Student: The target is the ribosomal silencing factor RsfS from Spirochaetota: MILTGGIVKTEIHEQARGCAKALSDGKGLEISIIDLTELGSWTDFFVVAGATSITHMRGLLRNLEEHAHLQGIAALRRPQLQEDDEWCLVDYGDFVVHIMSQGARQFYDLESLWHEGQIERLAE

The starting nanobody, numbered sequentially along its chain, is: QVKLQQSGGGLVQPGGSLRLSCAASESFTPFDFMGWYRQAPGNQRELVATINGQGYTAYADSVKGRFTISRDNAKNTVYLQMNNLEPGDTAVYYCNLTKIIRMGELEDYWGQGTQVTVSS

In silico complex, binder last:
């Protein structure tokens, strides 16, 4: 039987951090992890990273997918990135990765909708 | 697919108040958020206020203390109460619903726009 929820949360949290590290290795900007576990909904974490161009966004997605493959983490659906996309979402079930242009981050201000105590920022 | 119906707006004197409404055809999830954006002639559309599916709110600096976003869960409606209006608040106001859904999709919906004019 699965151990307590704290142990499962720790494993999912570490998977999210690993994906965040892969985005950092690709020079993703201002990478953060939003802890949603107290909501009790269909996902536990958002990982958020900025990209400087569509080319950079594709590179980040590639780094993320390579890392996830090596770790045995499967996306629920393969993302398809168009030339004019500003916001790429990759749903891994237990967490979701958001790769956003600088414009999309400013325009939607996604992170401002969460309490600071929910947000873990990666040291650069 | 989701319809956003805006109401409210109009002409008001400086210092006056208006209340904008935006009714959504679907209920929020915890990961969805609605926002009010505005666009004055010659300017780009800018964020005014947002509210997420749990009721947490955020505001642009230019409207803090004067504008209040709120919601009525029973009506799937979000409101923007605008007090102490200034001529610089003159713009078309747009309601936005951004849905983050399972399978990693983003759905982004906009209301039709509502003119707010603040003039003496």
């Amino acid at each position: 039987m699965i151990l307590t929820g704290g142990i499962v949360k720790t494993e999912i949290h570490e998977q999210a951090r690993g994906c965040a590290k892969a985005l950092s290795d690709g020079k993703g900007l201002e990478i953060s992890i939003i802890d949603l576990t107290e909501l009790g909904s269909w996902t536990d974490f958002f990982v958020v990273a900025g990209a400087t161009s569509i080319t950079h966004m594709r590179g980040l997605l590639r780094n993320l997918e390579e890392h996830a493959h090596l770790q045995g983490i499967a996306a629920l659906r393969r993302p398809q990135l168009q030339e004019d996309d500003e916001w790429c979402l990759v749903d891994y079930g237990d967490f979701v990765v958001h790769i956003m242009s600088q414009g999309a981050r400013q325009f939607y201000d996604l992170e401002s909708l969460w309490h600071e105590g929910q947000i873990e920022r990666l040291a650069e | 697919q989701v319809k956003l119906q805006q109401s409210g707006g109009g002409l008001v004197q400086p210092g006056g108040s208006l209340r904008l409404s935006c009714a959504a055809s679907e209920s929020f999830t915890p990961f969805d958020f609605m926002g009010w954006y505005r666009q004055a002639p010659g300017n780009q559309r800018e964020l005014v206020a947002t509210i997420n599916g749990q009721g947490y709110t955020a505001y642009a600096d230019s409207v803090k203390g004067r504008f209040t976003i709120s919601r009525d869960n029973a009506k799937n409606t979000v409101y923007l109460q605008m007090n102490n209006l200034e001529p610089g608040d003159t713009a078309v106001y747009y309601c936005n619903l951004t849905k983050i859904i399972r399978m990693g999709e983003l759905e982004d919906y906009w209301g039709q726009g509502t003119q707010v004019t603040v003039s003496s």

All structures and binding effects here are model predictions, and experiments might show something different.

What about threonine 50 to alanine with leucine 106 to glutamate? The binder's Thr50 rests on target Leu113, and its Leu106 on target Trp87 and Leu89.

Tutor: The predicted effect is strongly negative, with no reliable binding pose. Glutamate may suit that hydrophobic patch poorly, though alanine could also contribute. The starting design remains the reference.

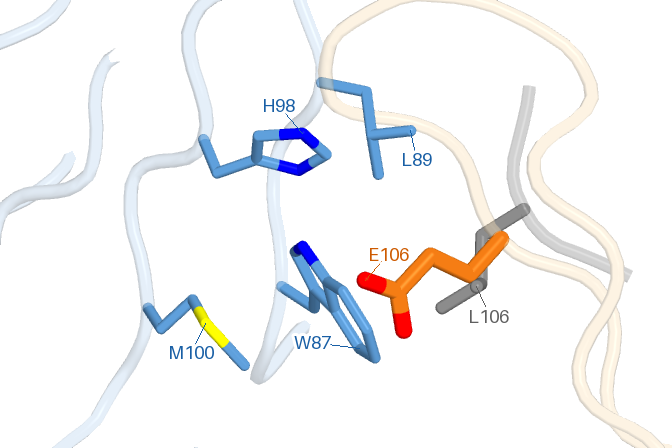
Leucine 106 to glutamate, overlaid on the reference pose near Trp87 and Leu89, with the old side chain gray, the new one orange and target residues blue. In every panel, a dashed line is a polar contact in that particular model; some don't hold up in repeat predictions, and the text doesn't count them.

Student: And asparagine 52 to lysine with glycine 104 to glutamine? In CDR2, Asn52 touches target Leu113 and hydrogen-bonds to its backbone. In CDR3, the Gly104 backbone bonds to target Asp91.

Tutor: This has a large negative predicted effect, and the binder's placement becomes uncertain. Lysine may not reproduce the short amide's bond, and glutamine may crowd a close backbone approach.

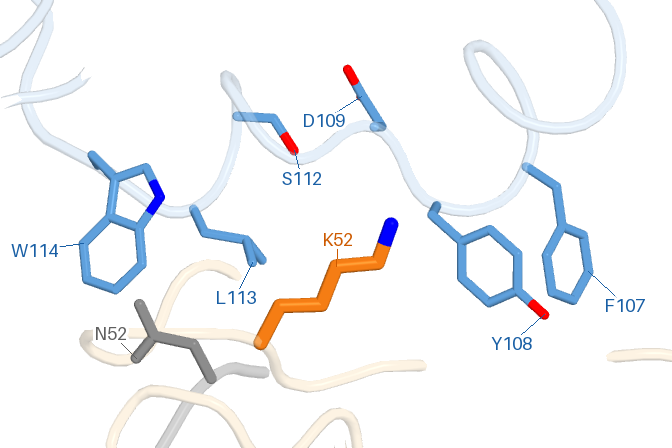
Asparagine 52 to lysine, near target Ser112, Leu113 and Trp114.

Student: What of tyrosine 56 to glutamate and asparagine 96 to leucine? Tyr56 lies against target His115, while Asn96 grazes target Tyr108.

Tutor: The predicted effect is negative. Leu96 does settle against target Tyr108, but Glu56 only brushes target Leu113 and His115. Perhaps the added contact fails to repay the cost of introducing a charge at the interface's edge.

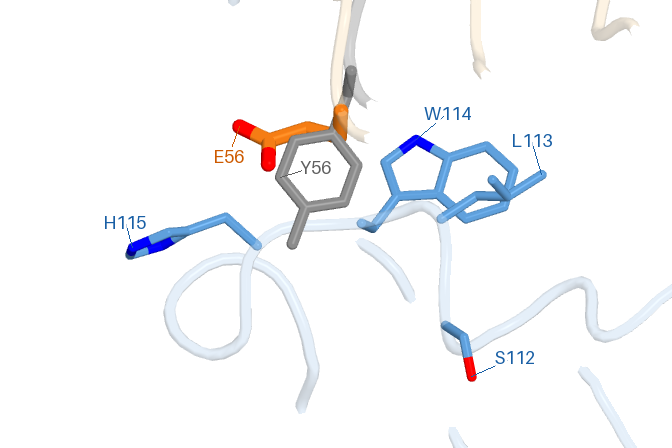
Tyrosine 56 to glutamate, beside target Leu113 and His115.

Student: Suppose we take asparagine 52 to tryptophan and glycine 104 to methionine, the residues bonded to target Leu113 and Asp91?

Tutor: Strongly negative, in the prediction, with no dependable pose. Both add bulk where hydrogen bonds need a close approach, so crowding is plausible.

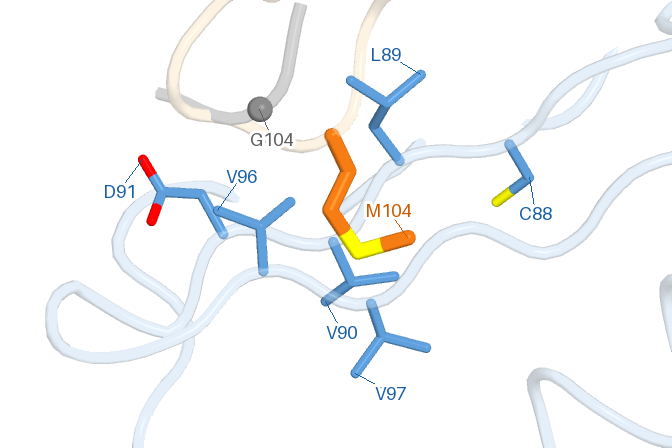
Glycine 104 to methionine, overlaid on the reference pose near target Leu89 and Asp91.

Student: Take proline 30 to leucine, isoleucine 101 to arginine, methionine 103 to glycine and glutamate 105 to glycine. Pro30 skims target Leu39 and Ser41, and Ile101 target Trp42. Met103 touches target Leu76 and Arg77, its backbone bonding to Arg77 and Asp91. Glu105 forms a salt bridge with that arginine.

Tutor: The predicted effect is large and negative, and no clear pose emerges. Making a run of three glycines may loosen CDR3 while stripping away both side chains that meet target Arg77.

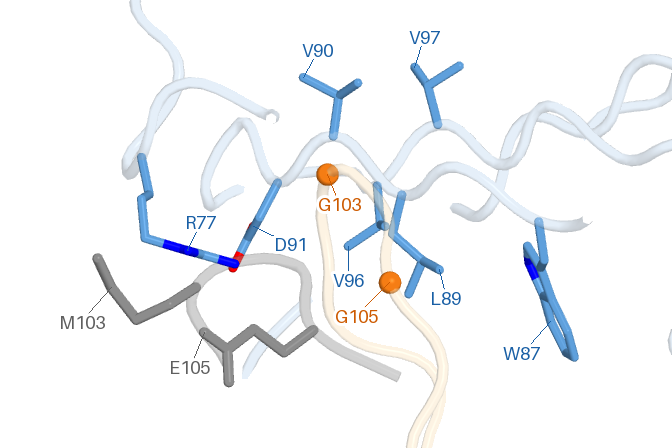
Methionine 103 and glutamate 105 to glycine, overlaid on the reference pose near target Arg77 and Asp91.

Student: How about phenylalanine 33 to valine, threonine 50 to isoleucine, isoleucine 101 to leucine and glycine 104 to phenylalanine? Phe33 sits among target Trp87, Tyr108, Leu110 and Leu113. The others meet target Leu113, Trp42 (faintly) and Asp91, respectively.

Tutor: Together they have a strongly negative predicted effect, leaving the docking unresolved. All the new residues are hydrophobic, so shape may be the problem: valine fills less space than a ring, and position 104 may have no room for one.

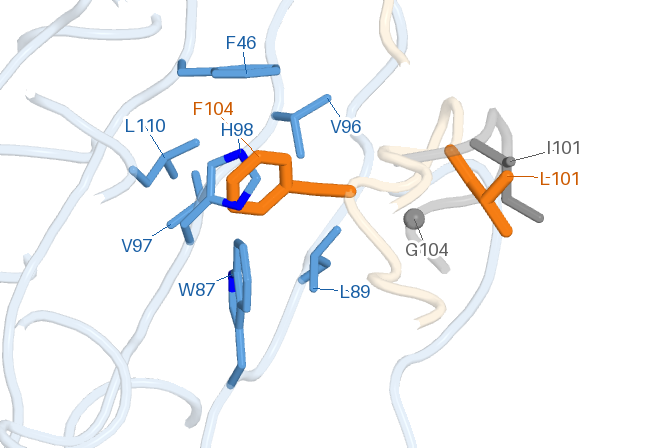
Glycine 104 to phenylalanine and isoleucine 101 to leucine, overlaid on the reference pose near target Phe46, Trp87 and Leu89.

Student: And asparagine 52 to serine with tyrosine 56 to tryptophan, where the binder meets target Leu113 and His115?

Tutor: For this mutant the predicted effect is sharply negative, and no pose is trustworthy. Serine can hydrogen-bond but may fall short of the target backbone. The larger ring could also interfere.

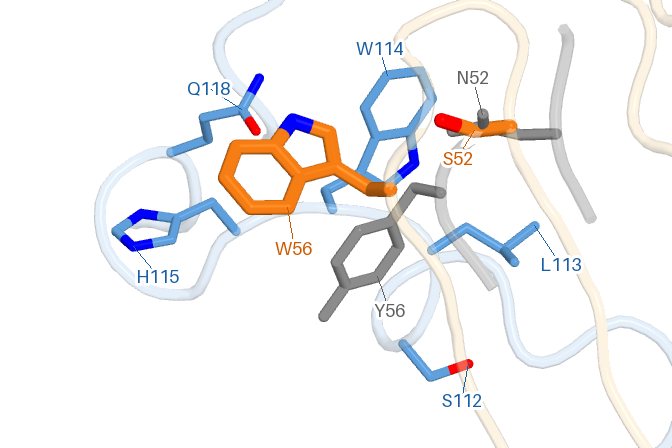
Tyrosine 56 to tryptophan and asparagine 52 to serine, near target Leu113 and His115.

Student: Consider threonine 50 to arginine, asparagine 52 to isoleucine, tyrosine 56 to glycine and alanine 58 to tyrosine. The first two contact target Leu113, Tyr56 contacts target His115, and Ala58 target Ser112.

Tutor: The prediction shows a large negative effect and no settled arrangement. Isoleucine has no side-chain hydrogen bond to offer, and arginine and tyrosine may crowd this target helix.

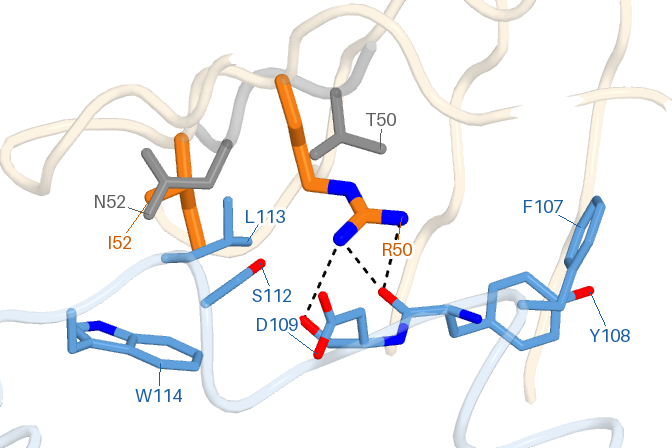
Threonine 50 to arginine and asparagine 52 to isoleucine, near target Ser112 and Leu113.

Student: What about phenylalanine 33 to arginine, asparagine 52 to isoleucine, threonine 98 to alanine and arginine 102 to aspartate? Phe33 and Asn52 share target Leu113, Thr98 touches target Trp87, and Arg102 lies along target Trp42.

Tutor: Their predicted effect is heavily negative, without a credible pose. Burying a charge in Phe33's hydrophobic surroundings is probably costly, although all four replacements disturb existing contacts.

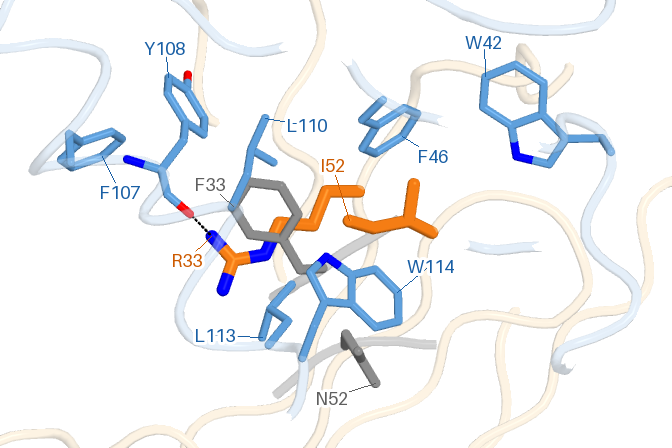
Phenylalanine 33 to arginine and asparagine 52 to isoleucine, near target Tyr108, Leu110 and Leu113.

Student: And isoleucine 100 to phenylalanine with glutamate 105 to aspartate? Ile100 nestles against target Phe46 and His98, and Glu105 pairs with target Arg77.

Tutor: The predicted effect is very negative, and the binder finds no definite position. Both replacements keep the general chemistry, which points to geometry: the ring may not fit, or aspartate may be too short.

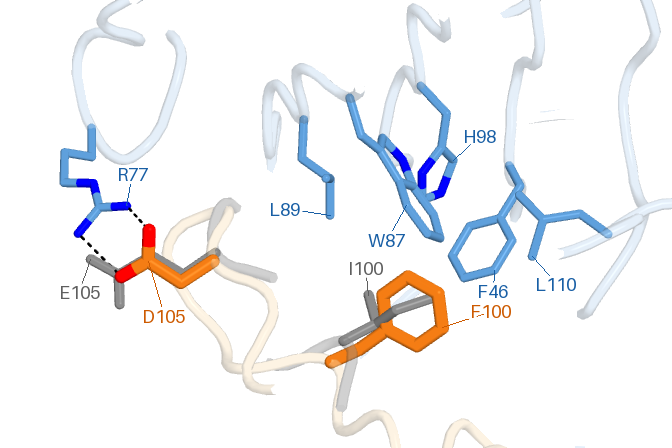
Isoleucine 100 to phenylalanine and glutamate 105 to aspartate, near target Phe46, Arg77 and His98.

Student: How do asparagine 52 to tyrosine, tyrosine 56 to tryptophan, arginine 102 to glutamine and aspartate 108 to asparagine fare? The first three touch target Leu113, His115 and Trp42, respectively, while Asp108 hydrogen-bonds to target Tyr108.

Tutor: They bring a large negative predicted effect, with the pose in doubt. Added bulk in CDR2 could be responsible, as could losing arginine's long contact with the target tryptophan.

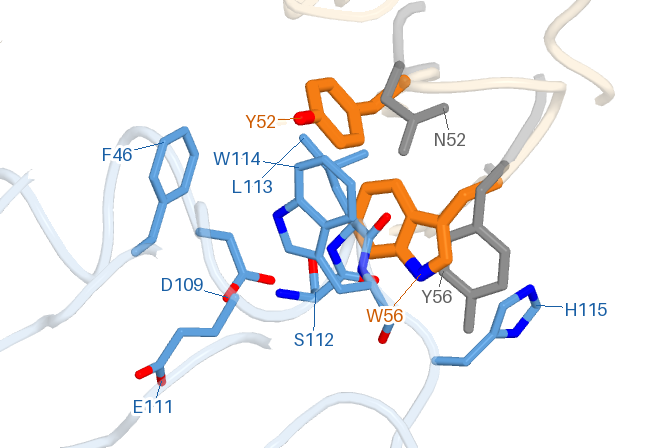
Tyrosine 56 to tryptophan and asparagine 52 to tyrosine, overlaid on the reference pose near target Leu113 and His115.

Student: Take tyrosine 56 to serine, asparagine 96 to aspartate, arginine 102 to glutamate and leucine 106 to glycine. On the target, Tyr56 meets His115, Asn96 grazes Tyr108, Arg102 meets Trp42, and Leu106 covers Trp87 and Leu89.

Tutor: The effect is predicted to be strongly negative, and no convincing complex forms. Glycine would leave the hydrophobic patch uncovered, and extra negative charge may suit this acidic target poorly.

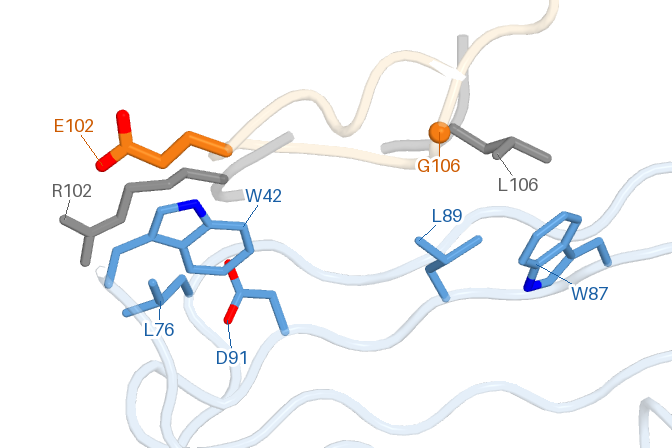
Arginine 102 to glutamate and leucine 106 to glycine, overlaid on the reference pose near target Trp42, Trp87 and Leu89.

Student: What about phenylalanine 31 to leucine, methionine 103 to glycine, leucine 106 to arginine and aspartate 108 to asparagine? In CDR1, Phe31 touches target Leu36, Leu39, Ser41, Trp42, Thr43 and Phe46. Met103 meets target Leu76, Arg77 and Asp91, Leu106 covers target Trp87 and Leu89, and Asp108 bonds to target Tyr108.

Tutor: The predicted effect is positive, and this mutant becomes the reference. Leu31 keeps target Leu39 and Phe46, and Gly103 keeps the backbone bond to target Asp91. Arg106 still covers Trp87 and Leu89, presumably with its long hydrocarbon stem, while Asn108 has no stable partner.

The unchanged Arg102 now reaches target Leu76 and bonds to the backbones of target Trp42 and Gly93. Removing methionine may make room for it, but no replacement can be credited alone.

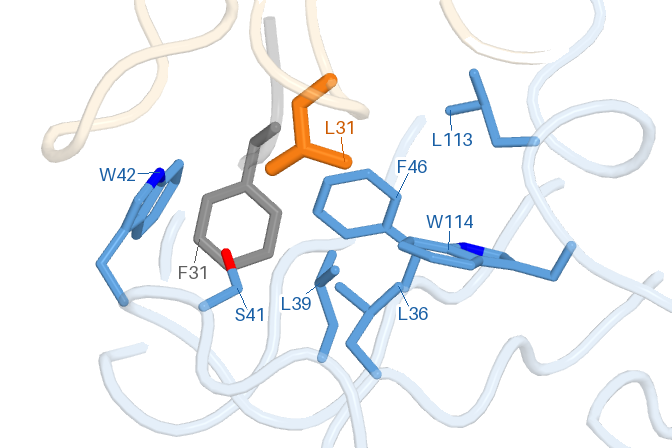
Phenylalanine 31 to leucine, near target Leu39, Trp42 and Phe46.

Student: From there, what of proline 30 to isoleucine, asparagine 52 to arginine, tyrosine 59 to arginine and threonine 98 to glycine? Pro30 rests on target Leu39. Asn52 now bonds to target Ser112 while touching Leu113. Tyr59 and Thr98 only skim target Phe107 and Tyr108, respectively.

Tutor: Against the new reference, the predicted effect is large and negative, with no reliable placement. Arginine may be too long for position 52, and losing proline or gaining glycine could loosen the loops.

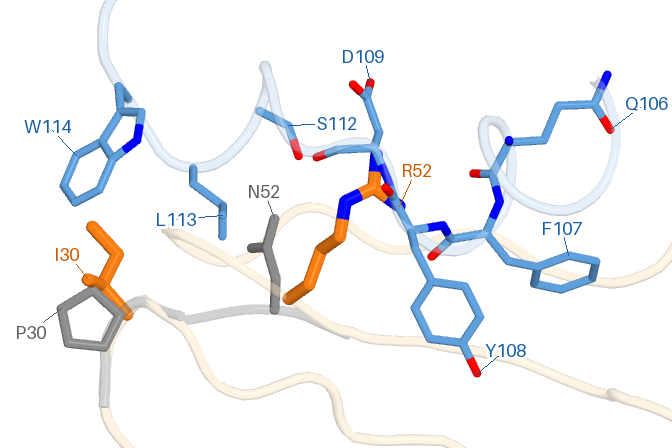
Asparagine 52 to arginine and proline 30 to isoleucine, overlaid on the reference pose near target Ser112 and Leu113.

Student: And isoleucine 100 to threonine with arginine 106 to serine? Ile100 sits among target Trp42, Phe46, Trp87 and His98, and Arg106 spans target Trp87 and Leu89.

Tutor: Here the predicted effect is deeply negative, and the pose is undetermined. Small polar side chains probably cover this largely aromatic surface too poorly.

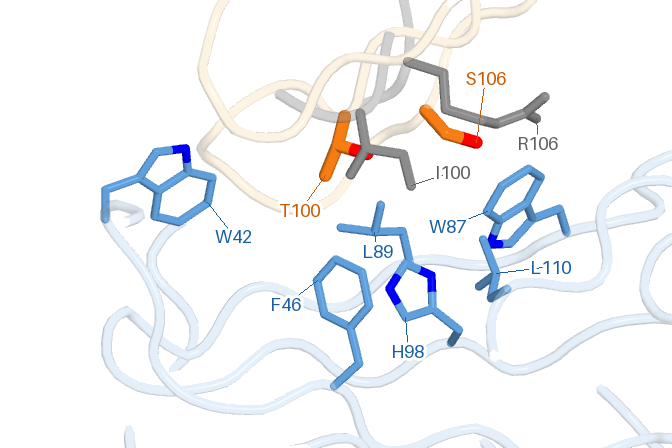
Isoleucine 100 to threonine and arginine 106 to serine, near target Phe46, Trp87 and Leu89.

Student: What about tyrosine 56 to glycine with glutamate 105 to tyrosine? Tyr56 now lies against target Asp109 and Ser112, and Glu105 still forms its salt bridge with target Arg77.

Tutor: This pair has a positive predicted effect and is carried forward as the reference. Tyr105 lies against target Arg77 without a salt bridge, and Gly56 just brushes target Leu113.

The pose also shifts. Leu31 gains target Trp42. In the framework, Tyr37 trades its bond to target Tyr108 for contact and a backbone bond with target Phe107, while Leu47 leaves both rings. An aromatic face can suit arginine, and glycine may let CDR2 resettle, but their contributions can't be separated.

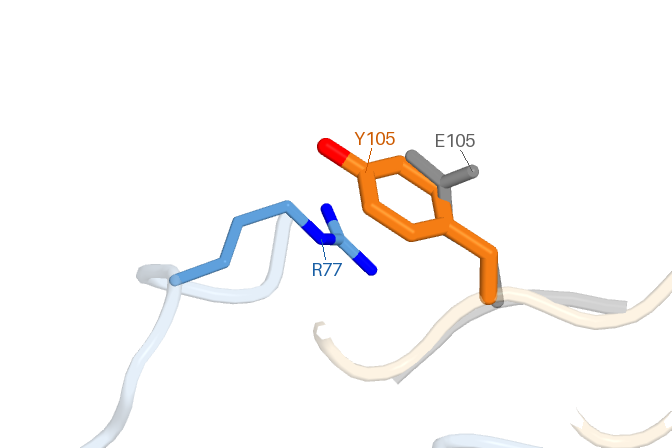
Glutamate 105 to tyrosine, beside target Arg77.

Student: Consider phenylalanine 33 to asparagine, threonine 57 to tryptophan, alanine 58 to lysine and arginine 102 to isoleucine. Phe33 touches target Tyr108, Leu110 and Leu113. Thr57 grazes target Ser112 and Leu113, and Ala58 meets target Asp109 and Leu113. Arg102 touches target Leu76 and Trp42, bonding to the latter's backbone.

Tutor: A strongly negative effect is predicted, with no secure pose. Asparagine likely fills the hydrophobic site poorly, and isoleucine can't supply arginine's hydrogen bond.

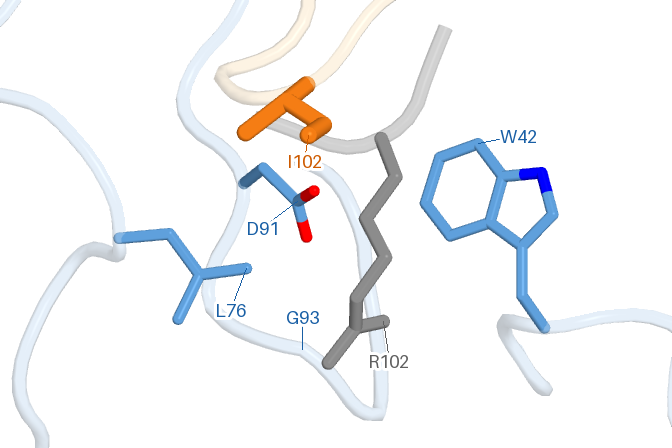
Arginine 102 to isoleucine, overlaid on the reference pose near target Trp42 and Leu76.

Student: And leucine 31 to phenylalanine, asparagine 52 to tryptophan, isoleucine 101 to proline and arginine 102 to tyrosine? Leu31 touches target Ser41, Trp42 and Phe46. Asn52 bonds to the target Leu113 backbone and touches Trp114. Ile101 skims target Trp42, to which Arg102 bonds.

Tutor: The predicted effect is large and negative, leaving the binding mode unclear. Phe31 is accommodated in the starting design, so lost hydrogen bonds or a proline-distorted CDR3 seem likelier causes.

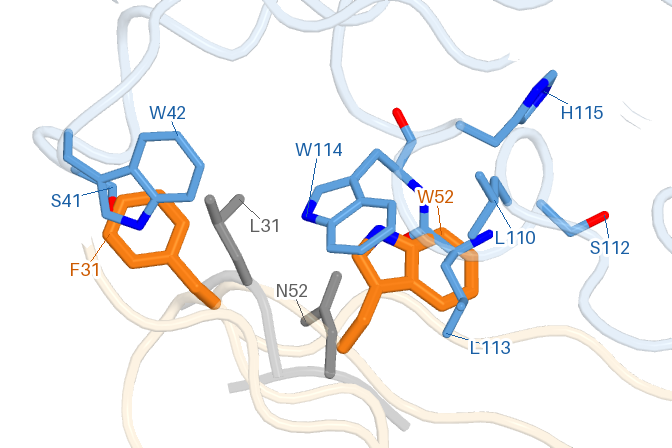
Leucine 31 to phenylalanine and asparagine 52 to tryptophan, overlaid on the reference pose near target Trp42 and Leu113.

Student: Which design is best overall?

Tutor: The current reference, carrying Leu31, Gly56, Gly103, Tyr105, Arg106 and Asn108. Its predicted gain over the start is large, and its interface is modelled with confidence. Its sequence is: QVKLQQSGGGLVQPGGSLRLSCAASESFTPLDFMGWYRQAPGNQRELVATINGQGGTAYADSVKGRFTISRDNAKNTVYLQMNNLEPGDTAVYYCNLTKIIRGGYRENYWGQGTQVTVSS

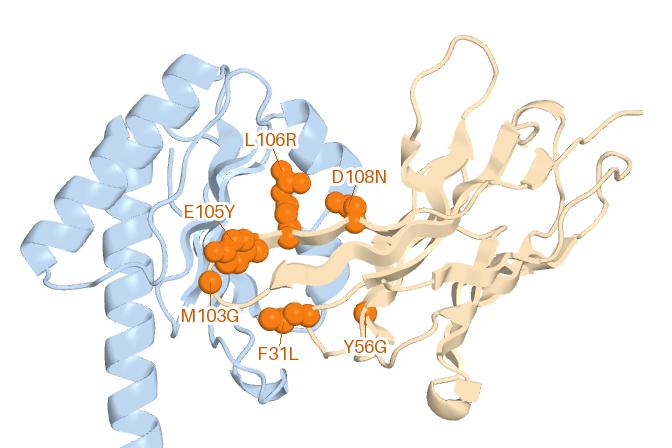
The final complex, with the target pale blue, the binder pale orange and side chains that differ from the start as orange spheres.

Student: So what does this target want from a binder?

Tutor: The predictions favor hydrophobic coverage held in place by hydrogen bonds involving the backbone. Along the target's helical region, Phe33 meets Tyr108, Leu110 and Leu113, and the framework's Tyr37 and Trp110 hold target Phe107. A compact amide, Asn52, bonds to the target Leu113 backbone.

Around target Trp42, Phe46, Trp87 and Leu89, they favor aliphatic Leu31 and Ile100, plus leucine or arginine at binder position 106. Arg102 bonds to the target Trp42 backbone, the glycines at 103 and 104 offer backbone bonds near target Arg77 and Asp91, and Tyr105 lies against that arginine.

They disfavor replacing the binder's Phe33, Asn52, Ile100, Arg102 or Gly104, and putting small or acidic residues at 106. Since every mutant combines replacements, these are recurring patterns, and no single position's effect is established.